Shaping a minibinder against a Bacillus PadR family regulator

The surface that the binder covers is a stretch of helices, bordered by strands and loops, on a PadR family transcriptional regulator from Bacillus. It mixes aromatic, small polar and charged side chains. The binder is a helical protein of 72 residues. All structures and effects on binding described here come from computational prediction, and none has been measured at the bench.

Target sequence: MKGKHVILGLLMEKEHSGYDINETLKTVFSHFYDGSYGMIYPTLRKLEKEGEIEKKVVIQEGKPNKNVYSITQKGIQEFDKFLQSPVKDDILQSDFHVRMYFGKYVTNEQVMDWIQKEIDAKMALINQLEENYMKWKPNLTETQKISFDMGIALYRSQIDVLNEKLTIFTDGQEGKENEDSK

Starting binder sequence: SSFGAKMTEEQREIVLQLLRQSGSEELYELFKQHPDDLSPDEIDAILEAADQAAEENGLEETLEEFFDAFFS

The two are predicted to dock like this:
């Protein structure tokens, strides 16, 4: 899946500005897609150049002009081509997992700090995702609900594991050599 | 809302340089004076101008690399 297909998909529903697209990626898509300002605007430019979207300039008094993008028939055909293609595997690259795997190269205090900060970050993410999901849920399709349910389950499972490991770790189990001899 | 607050000084300098190269004095002054108090439309205008300038000057990878560092 390429970033252009995410943008085309959003434009299937209605026209959007670049800012609207970015806000959607940061909220609705936050649990499965890592979008950025550095990706969105170059992609919009390329899609327009390729004729897959159209730009409309909205004149505004006392404000910069607003660019609003809409999908063309060519863009619709490209998005349909993507939907007809096989589902590709996810790609996961996690700084935190790497740090856990090589945690023996730092102090236990550093590892505990990394774990606590990860818990705090995931708690913030799940709280926001659940709040938004409850607000949006009456108007979501069944397939959209699958996406949100999967995101919440993932965050909750991660939080549960990390809390369990932090509790065991802080109880001083690594300092209990008698337990290790068993 | 948090656009300017999340930028490092280096990222702000890169955007300002691109806006200067774009020739849009209005957007340059807007971003220079109020980087932390920009409306959605102002953010769009600034980043669209910066993208165009980066493409015209072969700086597309530089801009992408700096913004990608925010998402790790």
């Amino acid at each position: 899946m390429k970033g252009k297909h995410v943008i085309l998909g959003l434009l299937m529903e209605k026209e959007h500005s670049g800012y609207d697209i970015n806000e959607t990626l940061k909220t609705v898509f936050s649990h499965f897609y890592d979008g950025s300002y550095g990706m969105i605007y170059p992609t919009l430019r390329k899609l327009e150049k390729e004729g897959e979207i159209e730009k409309k300039v909205v004149i505004q008094e006392g404000k910069p002009n607003k660019n609003v993008y809409s999908i063309t028939q060519k863009g619709i055909q490209e998005f349909d081509k993507f939907l007809q293609s096989p589902v590709k595997d996810d790609i996961l690259q996690s700084d935190f997992h790497v740090r856990m795997y090589f945690g023996k190269y730092v102090t236990n205090e550093q590892v505990m700090d990394w774990i606590q900060k990860e818990i705090d970050a995931k708690m913030a993410l799940i709280n926001q995702l659940e709040e938004n999901y409850m607000k949006w849920k009456p108007n979501l399709t069944e397939t959209q609900k699958i996406s949100f349910d999967m995101g919440i389950a993932l965050y909750r499972s991660q939080i549960d594991v990390l809390n369990e490991k932090l509790t065991i770790f802080t109880d001083g189990q690594e300092g209990k050599e008698n337990e290790d001899s068993k | 809302s948090s656009f300017g607050a999340k930028m490092t000084e280096e990222q702000r300098e890169i955007v300002l340089q691109l806006l200067r190269q774009s020739g849009s004095e209005e957007l340059y002054e807007l971003f220079k004076q109020h980087p932390d108090d920009l409306s959605p439309d102002e953010i769009d205008a600034i980043l669209e101008a910066a993208d165009q300038a980066a493409e015209e000057n072969g700086l597309e990878e530089t801009l992408e690399e700096f913004f990608d560092a925010f998402f790790s």

At the outset, the binder's third helix runs past target Y19, Y41 and R45 and alongside the loop bearing P64, while its fourth helix lies near target G35 to G38. Each trial mutates the parent, meaning the best design so far, and is compared with it. Mutations always refer to the binder.

The first trial, F3L, leaves predicted affinity essentially unchanged. F3, in the binder's N-terminal loop, rests against target Y37, whereas leucine makes no lasting contact with the target. The aromatic contact therefore seems dispensable, and the starting design remains the parent.

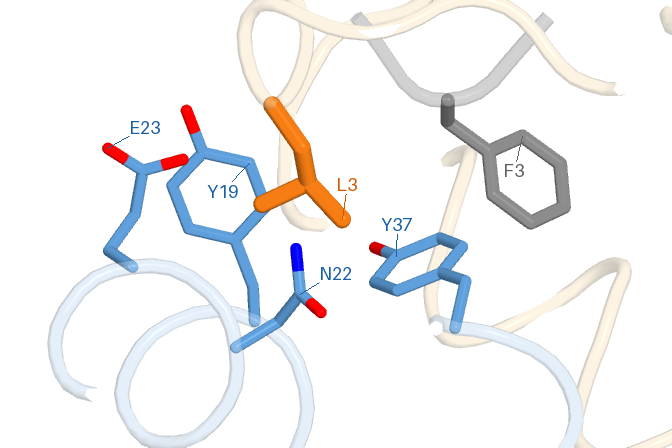
F3L near target Y19, N22, E23 and Y37, with the old binder laid onto the new pose, the old side chain gray, the new one orange and target residues blue. Dashes in these pictures mark polar contacts in a single prediction; the discussion ignores those that don't recur across predictions.

With D51S, in the third helix, predicted affinity rises sharply. The aspartate lies against target Y41, P42 and R45 and forms a salt bridge with the arginine. Serine stays against Y41 and hydrogen-bonds to R45, including through the backbone. Elsewhere, binder D41 gains a salt bridge with target K66. A small polar group may fit this close approach better than a carboxylate, which is costly to strip of water. D51S is carried forward.

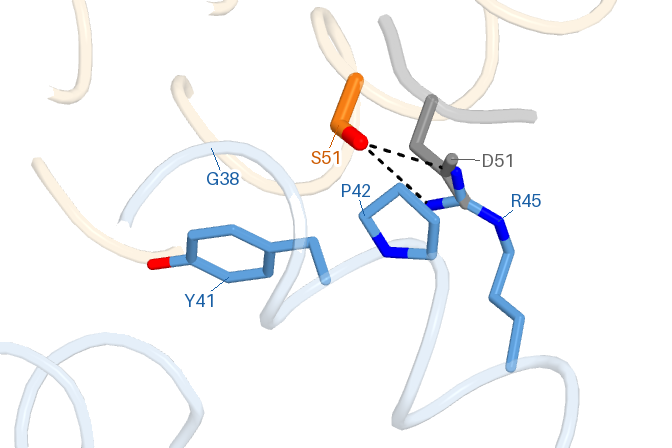
D51S with target G38, Y41, P42 and R45.

E64A, in the fourth helix, is predicted to be advantageous. The glutamate hydrogen-bonds to target S36 and touches M39, while alanine gives up that bond and sits against G38 and M39. Since glycine has no side chain, a methyl group plausibly lets the helix settle close to the target backbone. Binder E55 also gains a salt bridge with target K49, and E64A joins the parent.

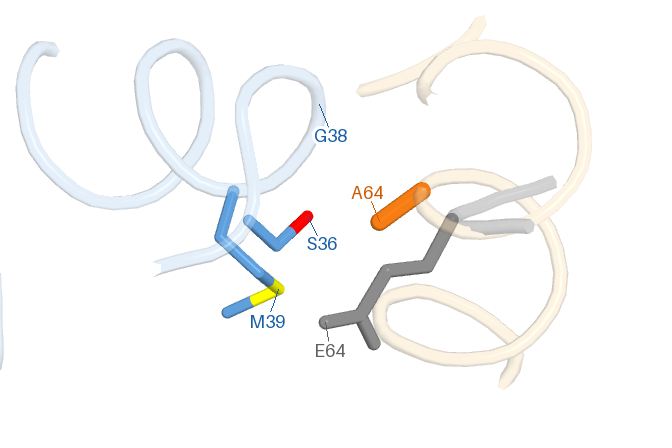
E64A with target S36, G38 and M39.

Predicted affinity falls steeply with S51L. Leucine touches target Y41, P42 and R45, much as the original aspartate did, but loses the hydrogen bonds that serine makes to R45. Both larger residues fare worse than serine, which suggests that small size matters here along with hydrogen bonding. Serine stays.

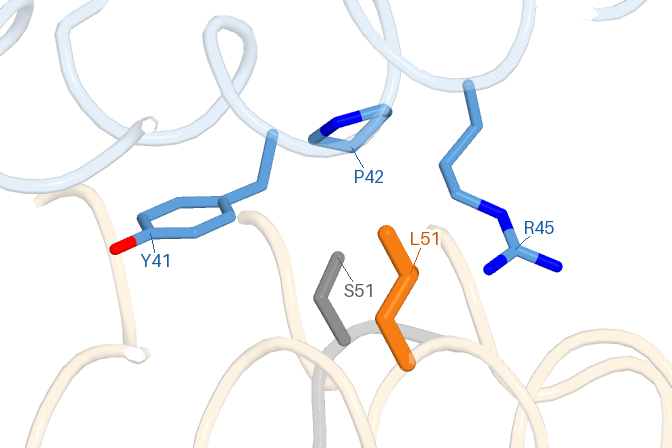
S51L with target Y41, P42 and R45.

E55Q, further along the third helix, is predicted to be damaging. The glutamate forms salt bridges with target R45 and K49, and glutamine retains only a hydrogen bond to R45. Because the two side chains are nearly the same shape, the missing negative charge is the likely cause. The parent keeps E55.

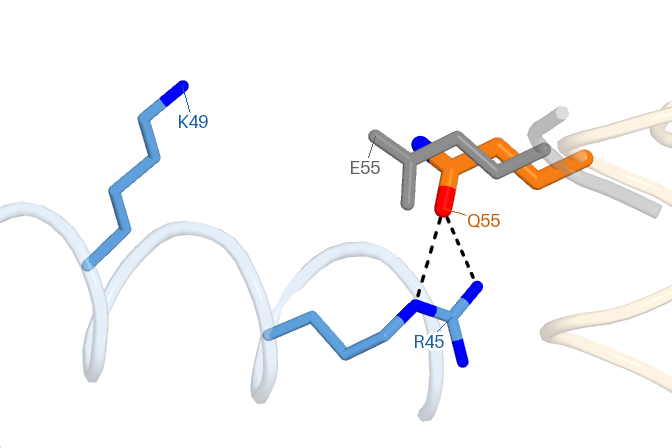
E55Q with target R45 and K49.

For D44N/A45G, predicted affinity drops a long way, and the model cannot place the binder with confidence. In the parent's third helix, D44 hydrogen-bonds to the backbone of target G18 and Y19 and to Y41, while A45 only grazes P64 and N65. Asparagine would be a poorer acceptor for backbone amides, and glycine may loosen the helix. Either could be responsible, and neither is kept.

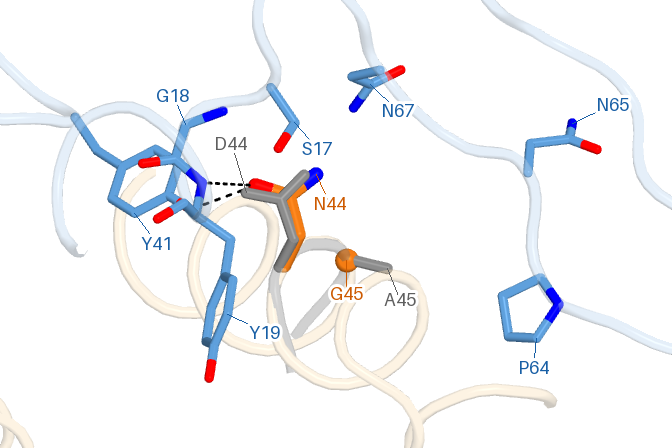
D44N/A45G with target S17, G18, Y19, Y41, P64, N65 and N67.

F71Y, near the end of the fourth helix, is predicted to be severely damaging. Phenylalanine nestles against target Y19, N22 and Y37. Tyrosine keeps the latter two but loses Y19, as does the neighbouring binder F70. The added hydroxyl probably cannot be accommodated without shifting the ring, so F71 is retained.

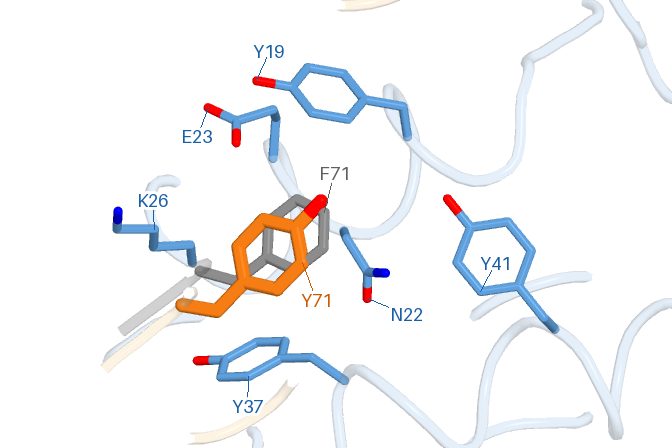
F71Y with target Y19, N22, E23, K26, Y37 and Y41.

Predicted affinity falls with E26F, in the second helix. The glutamate merely brushes target K63 and P64, and phenylalanine lies more fully against them. The extra contact brings no benefit, perhaps because the loop is exposed and an acid is a better neighbour for its lysine. The parent is unchanged.

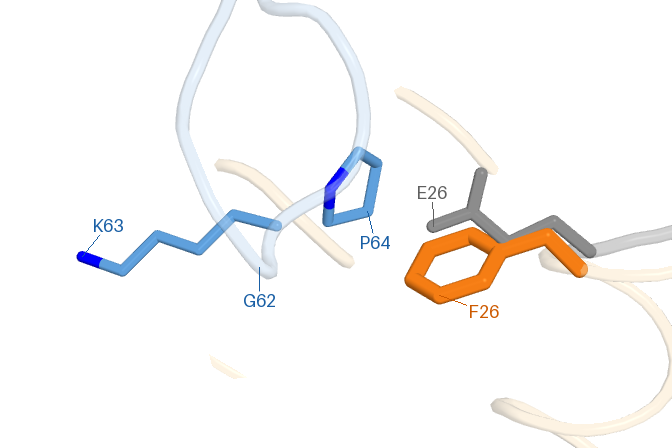
E26F with target G62, K63 and P64.

Q52Y/S72M also lowers predicted affinity. Tyrosine in the third helix leans on target R45 as glutamine does, and methionine at the C-terminus turns a marginal contact with Y37 into a fuller one. Binder S51, however, loses a hydrogen bond to R45. That disturbance may account for the result, though it cannot be assigned to one mutation, and both are dropped.

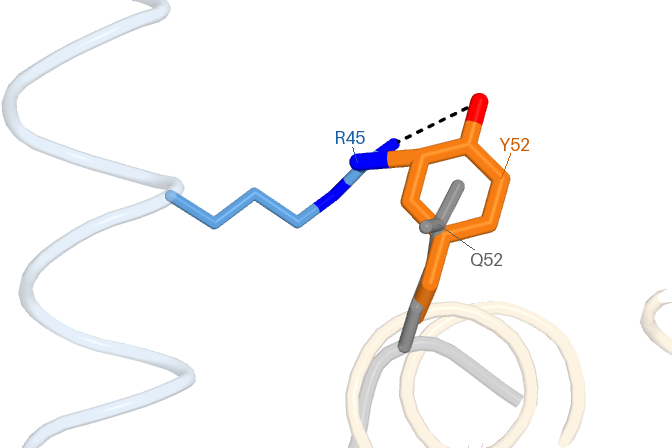
Q52Y with target R45.

Q52K/D68T is predicted to be highly damaging. Lysine largely withdraws from target R45, as expected of like charges. In the fourth helix, D68 hydrogen-bonds to target S36 and to the backbone of Y37 and G38, whereas threonine scarcely reaches S36. Both changes are chemically unfavourable, their shares are unknown, and the pair is discarded.

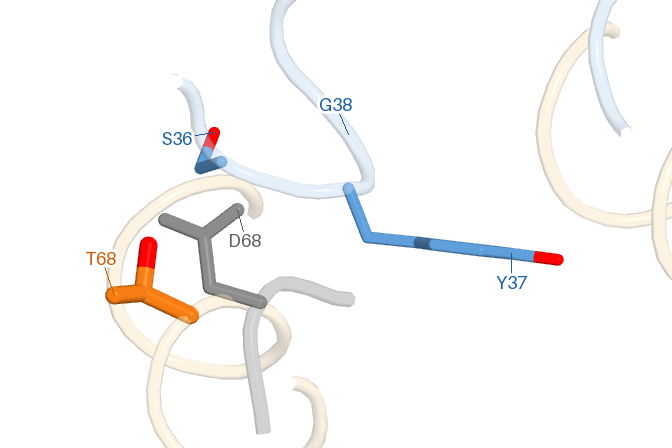
D68T with target S36, Y37 and G38.

With E42R, early in the third helix, predicted affinity declines markedly. Both side chains rest on target P64, so the direct contacts do not explain the loss. Reversing the charge near target K63 and K66 may be unfavourable, and the more distant salt bridge between binder E55 and target K49 also disappears. E42 stays.

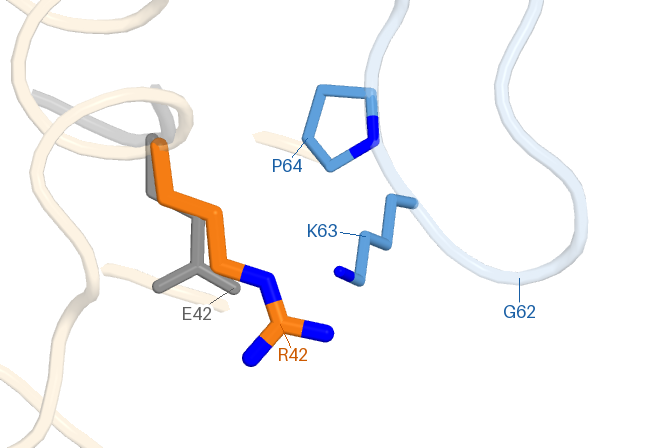
E42R with target G62, K63 and P64.

F67I/F70Y, both in the fourth helix, raises predicted affinity. F67 hardly meets target G38, while isoleucine fits against Y37, G38 and Y41. At position 70, a nonpolar contact with target Y19 becomes a hydrogen bond. Closer packing and the new bond could each contribute, and the gain comes despite the loss of binder E55's salt bridge with target K49. Both mutations enter the parent.

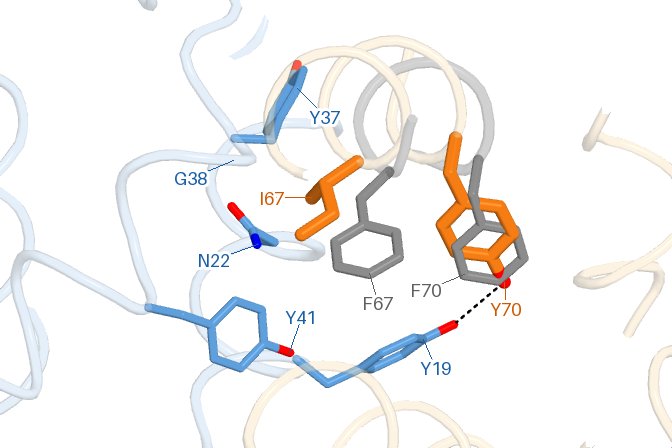
F67I/F70Y with target Y19, N22, Y37, G38 and Y41.

D41W/I67Y brings a large fall in predicted affinity. Tryptophan, in the third helix, spreads over target S17, K66 and V68 but forfeits the aspartate's salt bridge with K66. Tyrosine at position 67 keeps G38 and Y41 and loses Y37. Rings may suit that spot less well than isoleucine, although the lost charge pair could equally be responsible. The parent stands.

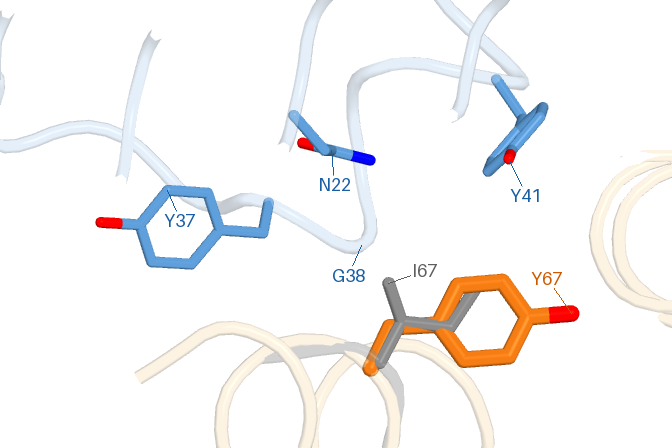
I67Y with target N22, Y37, G38 and Y41.

L27F/A64G is predicted to be very damaging. L27, in the second helix, rests on target P64, but phenylalanine finds no stable contact, and binder L30 leaves the proline too. Glycine at position 64 has little contact with target G38 and generally destabilises helices. Packing thins at both sites, so neither mutation can be singled out, and neither is adopted.

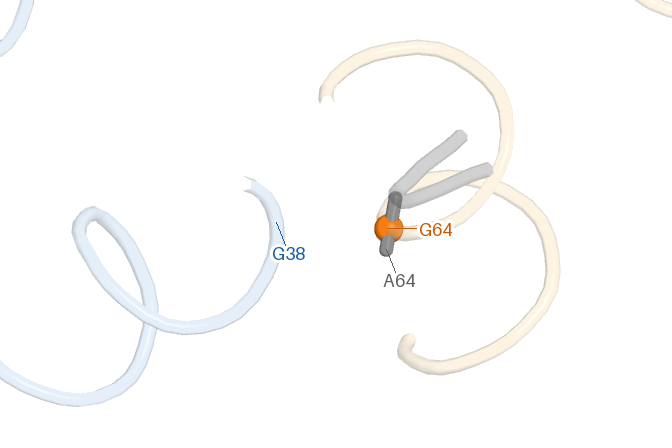
A64G with target G38.

Predicted affinity falls heavily with D44A/A64L. Alanine still touches target Y19 but cannot make the aspartate's hydrogen bonds to Y41 and the backbone of G18 and Y19. Leucine at position 64 keeps G38 and adds M39. The missing bonds are the more evident defect, though the bulk of leucine may also count. Both are set aside.

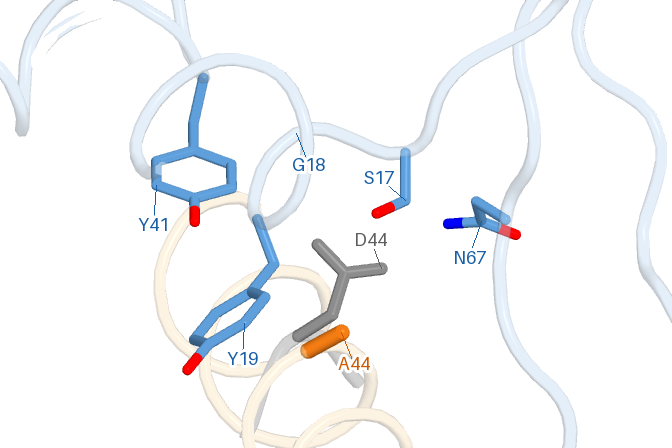
D44A with target S17, G18, Y19, Y41 and N67.

D41R/Q52F is predicted to be strongly damaging and yields no reliable binding arrangement. In the parent, D41 pairs with target K66 and Q52 lies along R45. Arginine would put a positive charge beside the lysine, and phenylalanine would crowd R45 with a ring. These explanations are tentative without a dependable structure, and the parent is retained.

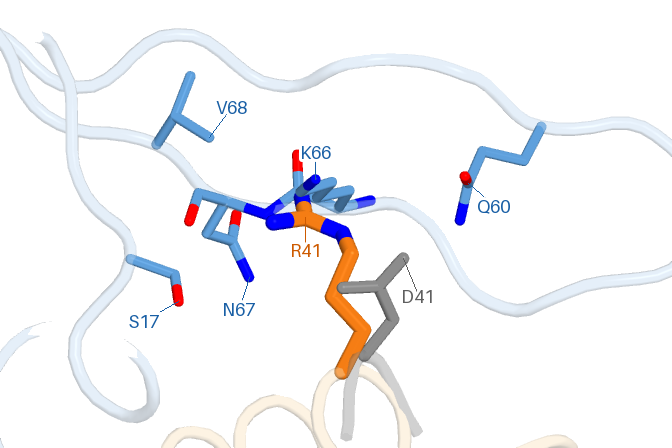
D41R with target S17, Q60, K66, N67 and V68, the variant laid onto the earlier design's pose.

L47M/Q52E is predicted to be tolerated, with no clear change. Methionine takes over leucine's contact with target Y41 from the third helix, and glutamate lies along R45 as glutamine does, without forming a salt bridge. Both positions appear to accept conservative replacements, but with nothing gained the pair is not carried forward.

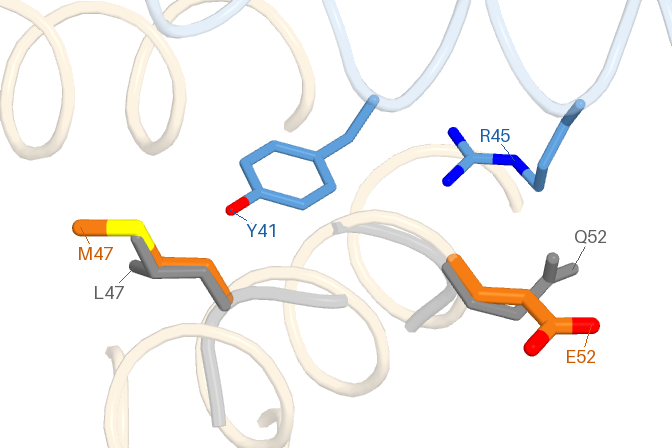
L47M/Q52E with target Y41 and R45.

With G23D/P40D, predicted affinity falls greatly and the binder adopts a different pose. Loop position 23 has no persistent target contact with either residue. P40, at the start of the third helix, sits against target Y19, whereas aspartate forms salt bridges with R45 and K49. These belong to a rearranged and less favoured complex, so new charge pairs alone are no sign of progress. Neither mutation is kept.

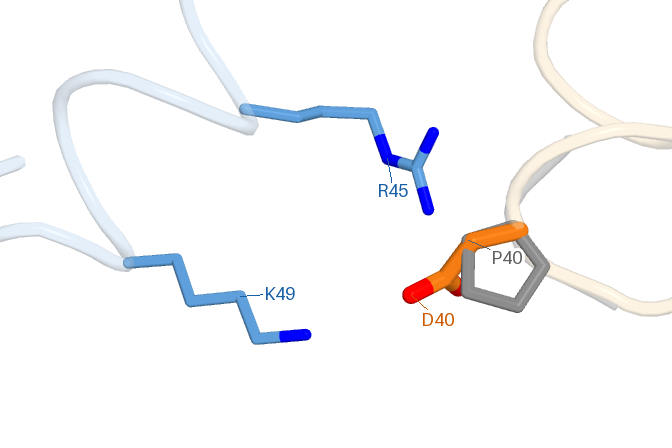
P40D with target R45 and K49, the old binder laid onto the new pose.

The best design overall is D51S/E64A/F67I/F70Y. Its predicted affinity is far above that of the starting design, and its interface is modelled with confidence.

Final binder sequence: SSFGAKMTEEQREIVLQLLRQSGSEELYELFKQHPDDLSPDEIDAILEAASQAAEENGLEETLAEFIDAYFS

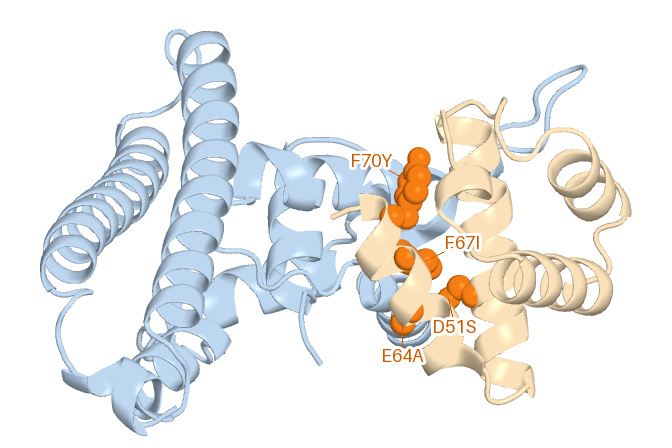
The whole final complex, with the target pale blue, the binder pale orange and side chains that differ from the start as orange spheres.

The predictions favor a binder that lays its third and fourth helices closely over target Y19, Y37, G38, Y41 and R45. The clearest preferences, from single mutations, are a small polar serine at binder position 51, an alanine at 64 facing target G38, a phenylalanine at 71 against Y19 and Y37, and glutamates at 26, 42 and 55 near basic parts of the target. Paired mutations lend less direct support to aspartates at 44 and 68 that bond to the target backbone, an aspartate at 41 for target K66, isoleucine at 67 with tyrosine at 70, and retention of L27 and P40. Positions 3, 47 and 52 allow some latitude.

The predictions disfavor positive charges facing target R45 or the region from K63 to K66, bulk at binder position 51 and a hydroxyl on the ring at 71. Variants that put glycine into the helices or large aromatics at the interface edge also fare poorly. On this surface, close fit and well-placed hydrogen bonds appear to count for more than added side-chain size.